The binder covers the exposed strands of a β-sheet, the loops around them and a C-terminal helix on its target, a thiamine-binding protein domain-containing protein (possibly just one domain of it).

Target sequence: MATADLTIIGLGRPDASAREYIAAVQRRLAAQDRVKFQMHAMGTSLEGETADVLALVGELHAVPFELGIPRVYTVLKLDERRDKPGQTLDDKVRSVEELLKED

Starting minibinder, 88 residues: GKQTVRVEVEEEPGYASIDFFDEEGDFLLSLMYIEGYEGEYPPLFQRLVDDAKKVFLAAKARGRFNKPVSAVVETASEVRAFLAALAQ

A model of the two together, with the target as the first chain:
Amino acid sequence: MATADLTIIGLGRPDASAREYIAAVQRRLAAQDRVKFQMHAMGTSLEGETADVLALVGELHAVPFELGIPRVYTVLKLDERRDKPGQTLDDKVRSVEELLKED
Amino acid sequence: GKQTVRVEVEEEPGYASIDFFDEEGDFLLSLMYIEGYEGEYPPLFQRLVDDAKKVFLAAKARGRFNKPVSAVVETASEVRAFLAALAQ
């Protein structure tokens, strides 16, 4: 089981809105149930089996190309800890939200 | 709550990121500013993404991207103070 933060950026169309490919990525995320996710506008937090997470990232990376965007820059921060079971995406996101709410 | 986290800031050609780790060093999440890209974030995160933009612009103006740096913080104000220092 792994958690990850993923950001997918389409490049090479400087005068086009990113809204179309972002929506396509979001639809692809919503069309599967192997990886749990929480969207943060342009970024997405993921949780699932490591192989499933990596396979999904590969699929999502390709989505902007399907819409004719000529370059995709993807950042994945993947965390897997096998010596501490039971860590969840919800707990990790909540920890940061609690820190930020104190202000 | 009052919890201690480590915040690590990366400066790269094309982006700046803010990575959060808990007291045990486990990765929590990452927030990013991407050059040339203006998106909407949940309100809690938006202020920090704006700060990451300032860090990136300072690095770009300097012409040099520093190695990642980190700080141990307990509050959003401390996170923001750390980011502000890096943006100078």

On the sheet, the target presents charged Asp5, Lys77 and Asp79, along with a less polar patch formed by Thr7, Ile9 and the loop residue Met42. Its helix offers hydrophobic Val96, Leu99 and Leu100. Nothing here is measured: both the structures and the outcomes come from computational prediction. Each design is made from, and compared with, the best one so far, called the reference.

## Design 1: F27D

F27D is predicted to be harmful. In the starting binder, the loop residue Phe27 lies against target Asp5 and Asp79 and makes a backbone hydrogen bond to target Lys92. With aspartate there, no reliable complex emerges, plausibly because the ring's packing is replaced by a negative charge facing two others.

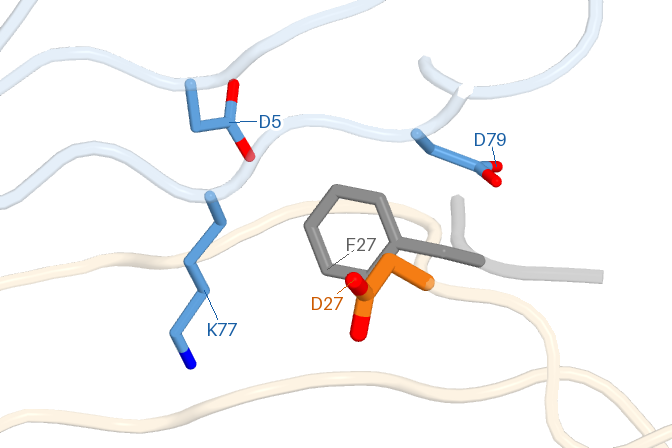
F27D beside target Asp5, Lys77 and Asp79, with the old side chain gray, the new one orange and target residues blue. The close-ups each come from a single predicted structure, whose polar contacts are dashed; the text counts only contacts that most of the models share.

## Design 2: F20V and F27Q

Together, F20V and F27Q score below the reference. They remove both the ring at binder position 27 and that of Phe20, which reaches from the second strand to target Val96 and Leu99. The binder cannot be placed with confidence, and either loss could be responsible.

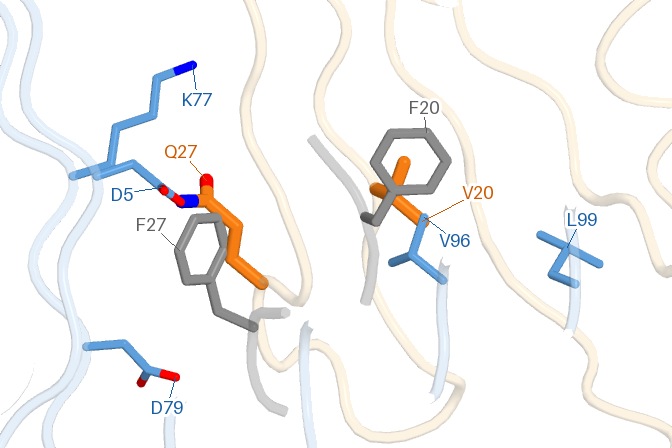
F20V and F27Q with target Asp5, Lys77, Asp79, Val96 and Leu99.

## Design 3: D26N and P42K

Predicted binding is stronger with D26N and P42K, and both loop mutations are carried forward. Binder Asp26 forms salt bridges with target Arg81 and Lys84 and contacts Gln87, whereas Asn26 has only a hydrogen bond to Arg81. Binder Pro42 merely grazes target Ala41, while Lys42 forms a salt bridge with target Glu97. That new charge pair is a plausible source of the gain, but neither mutation is tested alone.

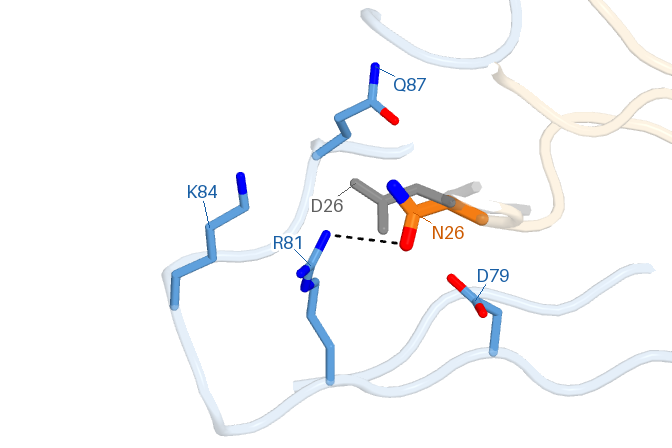
D26N among target Asp79, Arg81, Lys84 and Gln87.

## Design 4: S77T

S77T is predicted to be harmless but brings no gain, so serine stays. On the binder's second helix, Ser77 hydrogen-bonds to target Asp103, while threonine makes no lasting contact. This bond to the very end of the target chain seems dispensable.

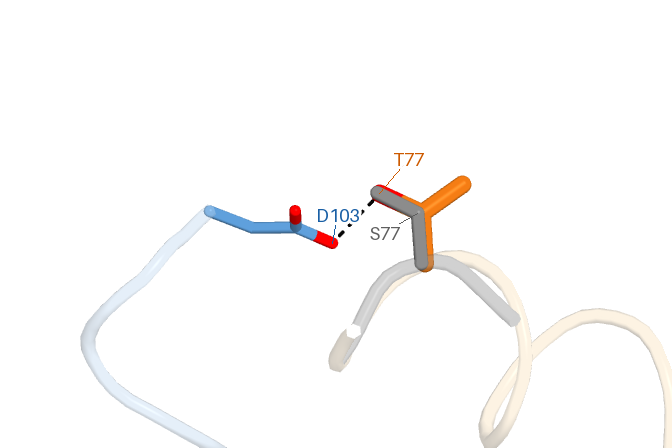
S77T near target Asp103.

## Design 5: E24K and F45Y

Predicted affinity decreases with E24K and F45Y. Reversing the charge of binder loop residue Glu24 removes its salt bridges to target Arg81 and Lys84. On the binder's first helix, Tyr45 keeps the phenylalanine's contacts with target Glu97 and Leu100, adds His40 and Ala41, and hydrogen-bonds to Glu97. The lost salt bridges may outweigh these additions, though the tyrosine could carry its own cost.

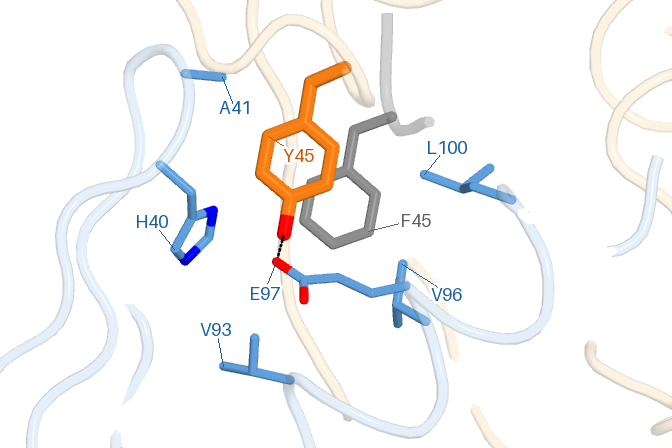
F45Y with target His40, Ala41, Glu97 and Leu100.

## Design 6: D19Y

D19Y scores below the reference. Asp19, on the binder's second strand, forms a salt bridge with target Lys77; tyrosine still touches the lysine but cannot balance its charge. Binder Glu10 and Ser17 also lose their bonds to Lys77, suggesting that Asp19 supports a wider polar network.

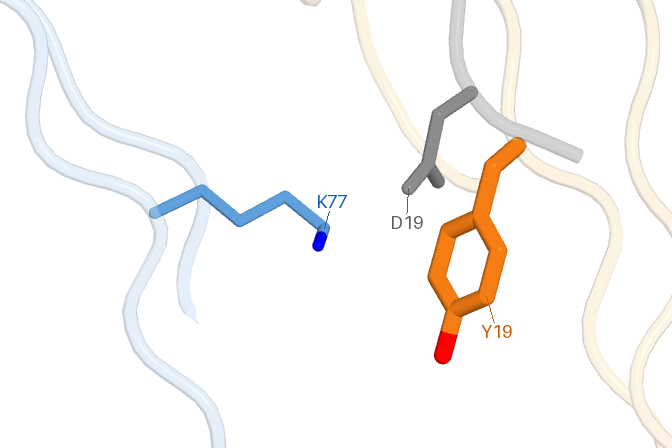
D19Y next to target Lys77.

## Design 7: Y41H

Predicted binding is weaker with Y41H. The binder's loop residue Tyr41 rests against target His40 and Met42, and histidine against Ala41 and Met42. The smaller, more polar ring may cover this target loop less well, although the contacts offer no clear explanation.

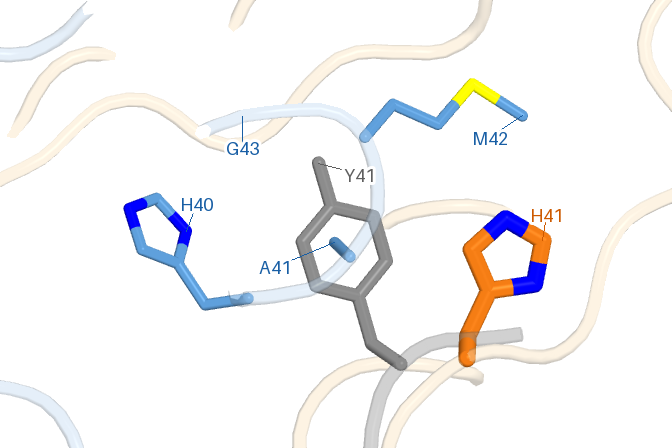
Y41H beside target His40, Ala41, Met42 and Gly43.

## Design 8: F20L

F20L leaves predicted affinity about the same and is not kept. Leucine retains the contact with target Val96 but loses Leu99, while binder Phe45 now also reaches Val96. A sizeable aliphatic side chain can apparently stand in for the ring here.

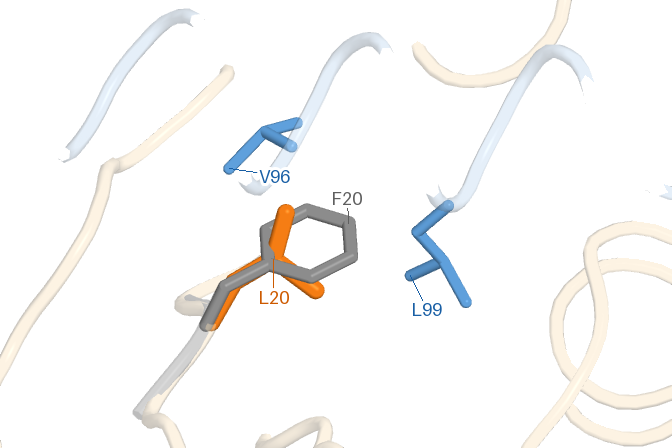
F20L facing target Val96 and Leu99.

## Design 9: D19L and L29N

The combination of D19L and L29N is predicted to be very harmful. No dependable pose results. One mutation removes a charged partner of target Lys77, and the other puts a polar amide on the binder's third strand, where Leu29 meets target His40 and Val96. Both look like chemical mismatches, but their effects cannot be separated.

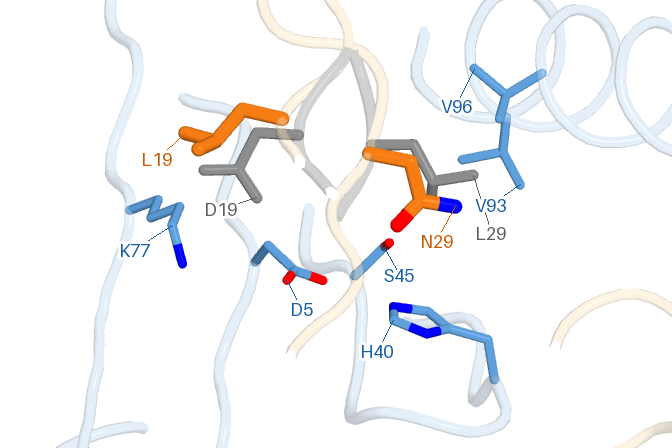
D19L and L29N with target residues including His40, Lys77 and Val96.

## Design 10: F45A

Predicted affinity is far lower with F45A. Binder Phe45 sits against target Glu97 and Leu100, whereas alanine only brushes target Ala41 and Met42. The interface also rearranges: binder Leu29 and Leu31 pick up Met42, and binder Ser30 loses its hydrogen bond to target Lys77. The ring probably helps to seat the whole binder.

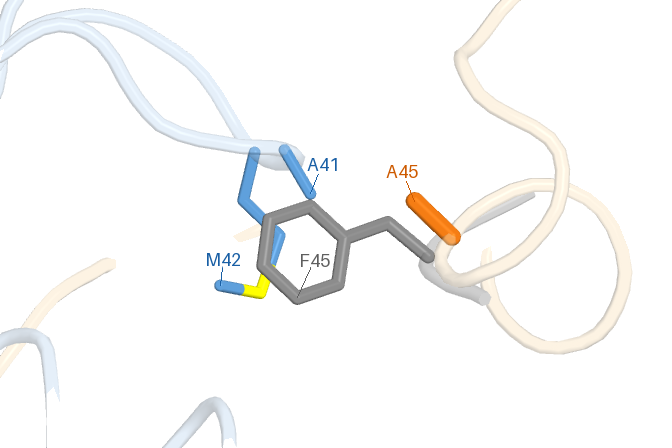
F45A near target Ala41 and Met42, with the old binder laid onto the new pose.

## Design 11: D22P and Y37F

D22P with Y37F scores far below the reference. The binder's placement becomes uncertain. In the reference, its loop residue Tyr37 lies among target Ala18, Ile22, Ala41 and Met42 and hydrogen-bonds to the Ala41 backbone, which a phenylalanine side chain cannot do. Binder Asp22 hardly reaches target Gln87, but proline could distort its loop, so either mutation may be at fault.

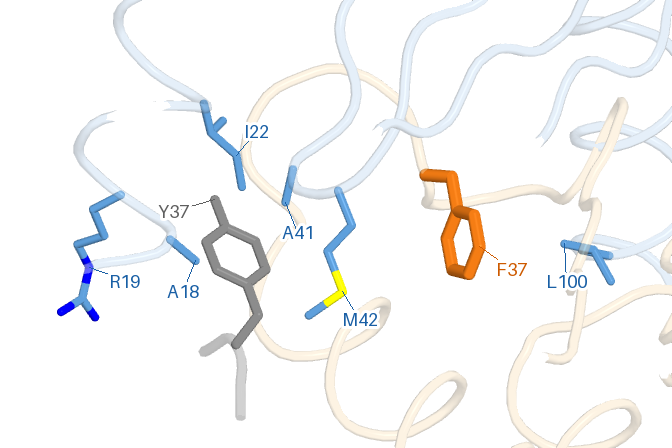
Y37F laid onto the earlier design's pose, near target Ala18, Ile22, Ala41 and Met42.

## Design 12: N26E

Predicted affinity increases with N26E, which joins P42K in the reference. Where asparagine offers just a hydrogen bond to target Arg81, glutamate forms salt bridges with target Arg81 and Lys92 and hydrogen-bonds to the Gln87 backbone. Binder Asp22 also gains a bond to Gln87. These additions seem to outweigh the nearby negative charge of target Asp79. The original aspartate has the same charge but does not engage Lys92, so reach probably matters too.

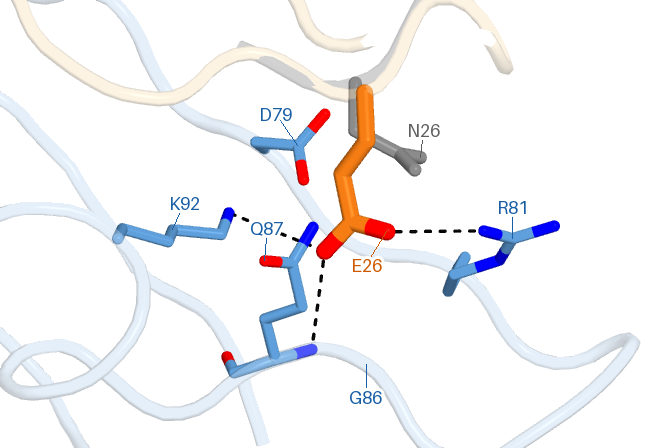
N26E among target Asp79, Arg81, Gln87 and Lys92.

## Design 13: F27H and L29V

With F27H and L29V, predicted binding is weaker. Binder His27 preserves most of the phenylalanine's contacts but loses target Lys77. Binder Val29 keeps target Val96 and exchanges His40 for Val93. Both side chains are smaller, so reduced hydrophobic coverage at either site is a reasonable guess.

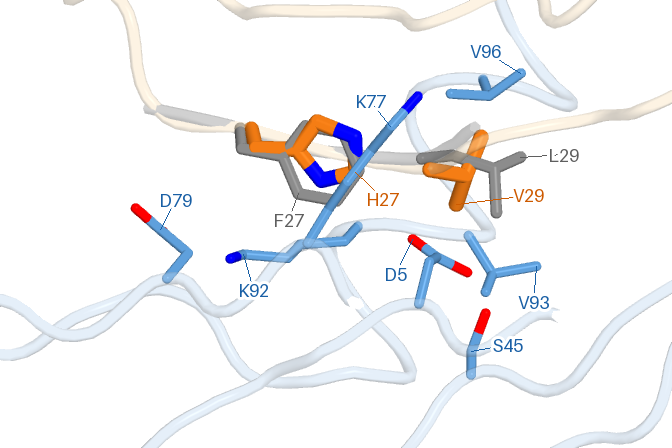
F27H and L29V with target Asp5, Lys77, Asp79, Val93 and Val96.

## Design 14: D19Y and I34W

Predicted affinity decreases sharply with D19Y and I34W. Binder Tyr19 again forfeits the salt bridge to target Lys77, and binder Ser17 and Ser30 lose their hydrogen bonds to it. On the binder's third strand, Trp34 keeps target Ile9 and Met42 and adds Ala18. The drop exceeds that for D19Y alone, hinting that tryptophan fits poorly, although the reference has changed in between.

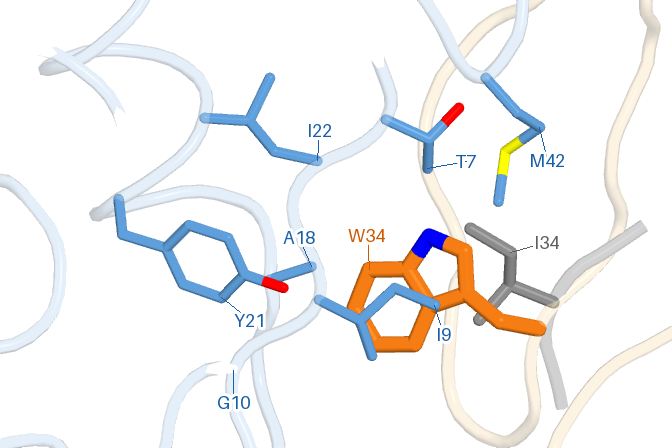
I34W with target residues including Ile9, Ala18 and Met42.

## Design 15: S17Y and S30Q

S17Y and S30Q together are predicted to be strongly harmful. Both binder serines, on neighbouring strands, hydrogen-bond to target Lys77, and Ser30 also makes a backbone hydrogen bond to target Asp5. Their replacements give no convincing complex, perhaps because there is little room around the lysine.

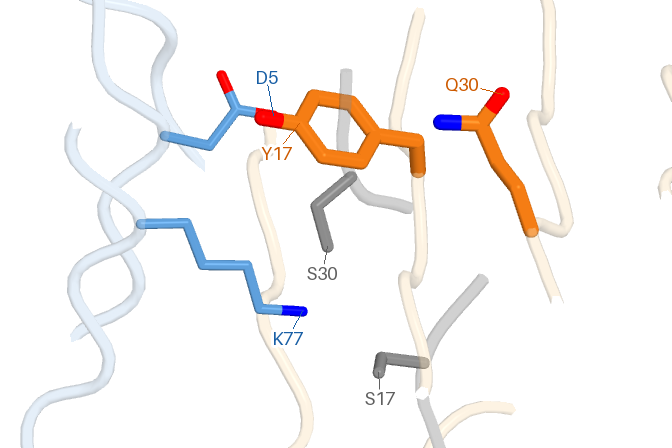
S17Y and S30Q laid onto the earlier design's pose, beside target Asp5 and Lys77.

## Design 16: S30W and Y37L

Predicted binding is much weaker with S30W and Y37L. Binder Trp30 spreads over target Asp5, Leu6, Val75 and Lys77 but lacks the serine's hydrogen bonds. Binder Leu37 retains target Ile9 and Met42, while losing Ala18, Tyr21, Ile22 and the bond that tyrosine makes to the target's Gly10 backbone in this reference. Added bulk at one site apparently cannot make up for the losses at both.

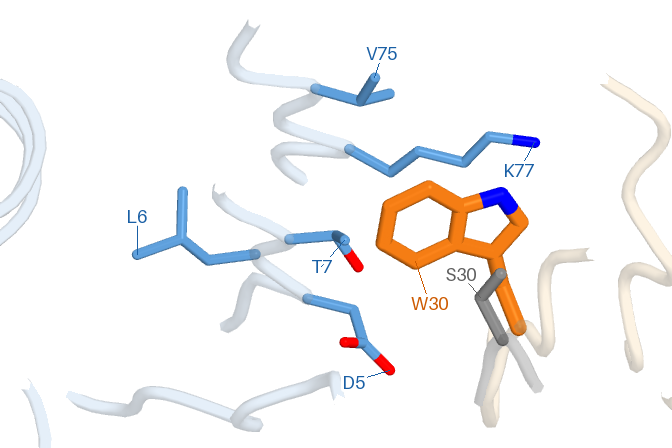
S30W against target Asp5, Leu6, Thr7, Val75 and Lys77.

## Design 17: M32P

M32P scores far above the reference and is kept. On the binder's third strand, Met32 touches only target Thr7, while proline also meets target Met42 and Gly43. Proline often disrupts strands, but here its compact ring may fit the target loop and stiffen a suitable backbone shape. Elsewhere, binder Gln3 gains contacts with target Ser95 and Leu99, while binder Val5 loses Leu99 and binder Glu24 loses target Arg81. The contacts only partly explain so large a gain.

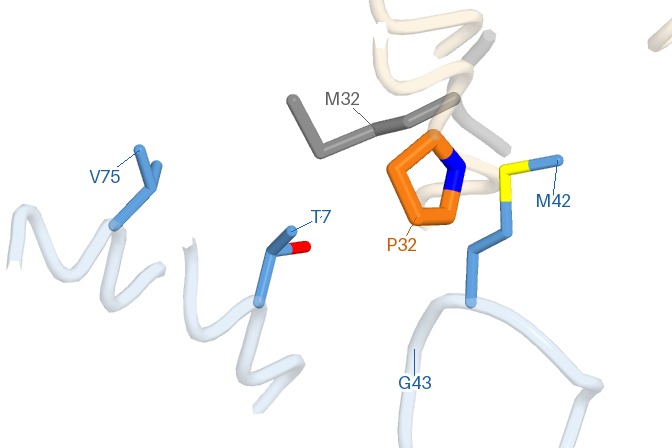
M32P with target Thr7, Met42, Gly43 and Val75.

## What the predictions favor

The best design is design 17, which carries D26E, M32P and P42K relative to the start and has far higher predicted affinity, with a confidently modelled interface.

Final sequence: GKQTVRVEVEEEPGYASIDFFDEEGEFLLSLPYIEGYEGEYKPLFQRLVDDAKKVFLAAKARGRFNKPVSAVVETASEVRAFLAALAQ

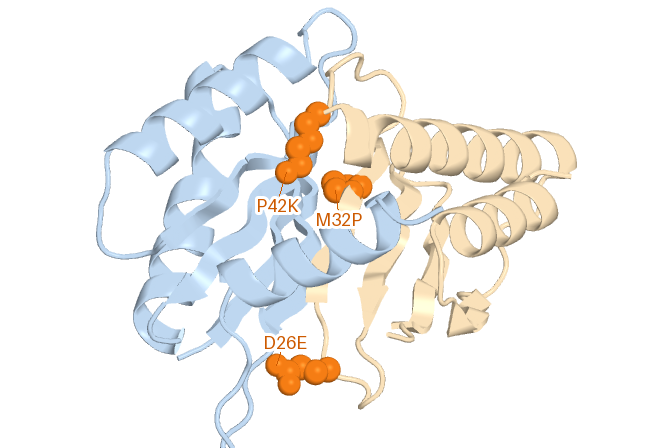
The final complex, with the target pale blue, the binder pale orange and the side chains changed from the start as orange spheres.

Against the target's C-terminal helix, the predictions favor large hydrophobic side chains: Phe45 most clearly, with phenylalanine or leucine at position 20 and probably leucine at 29. Around target Lys77, they favor acidic Asp19, small hydrogen-bonding residues at 17 and 30, and the ring of Phe27. The target's Met42 loop is best covered by binder Pro32, Ile34, Tyr37 and Tyr41. At the rim, complementary charges are preferred, with binder Glu24 and Glu26 facing the target's Arg81, Lys84 and Lys92 cluster, and binder Lys42 facing target Glu97.

The clearest things to avoid are cutting Phe45 down to alanine, putting an acid at 27, trading the charge at 19 for a ring, and using histidine at 41. Bulky residues at 17, 30 or 34, a positive charge at 24 and replacements for Leu29 or Tyr37 also look unfavorable, though that evidence comes only from paired mutations.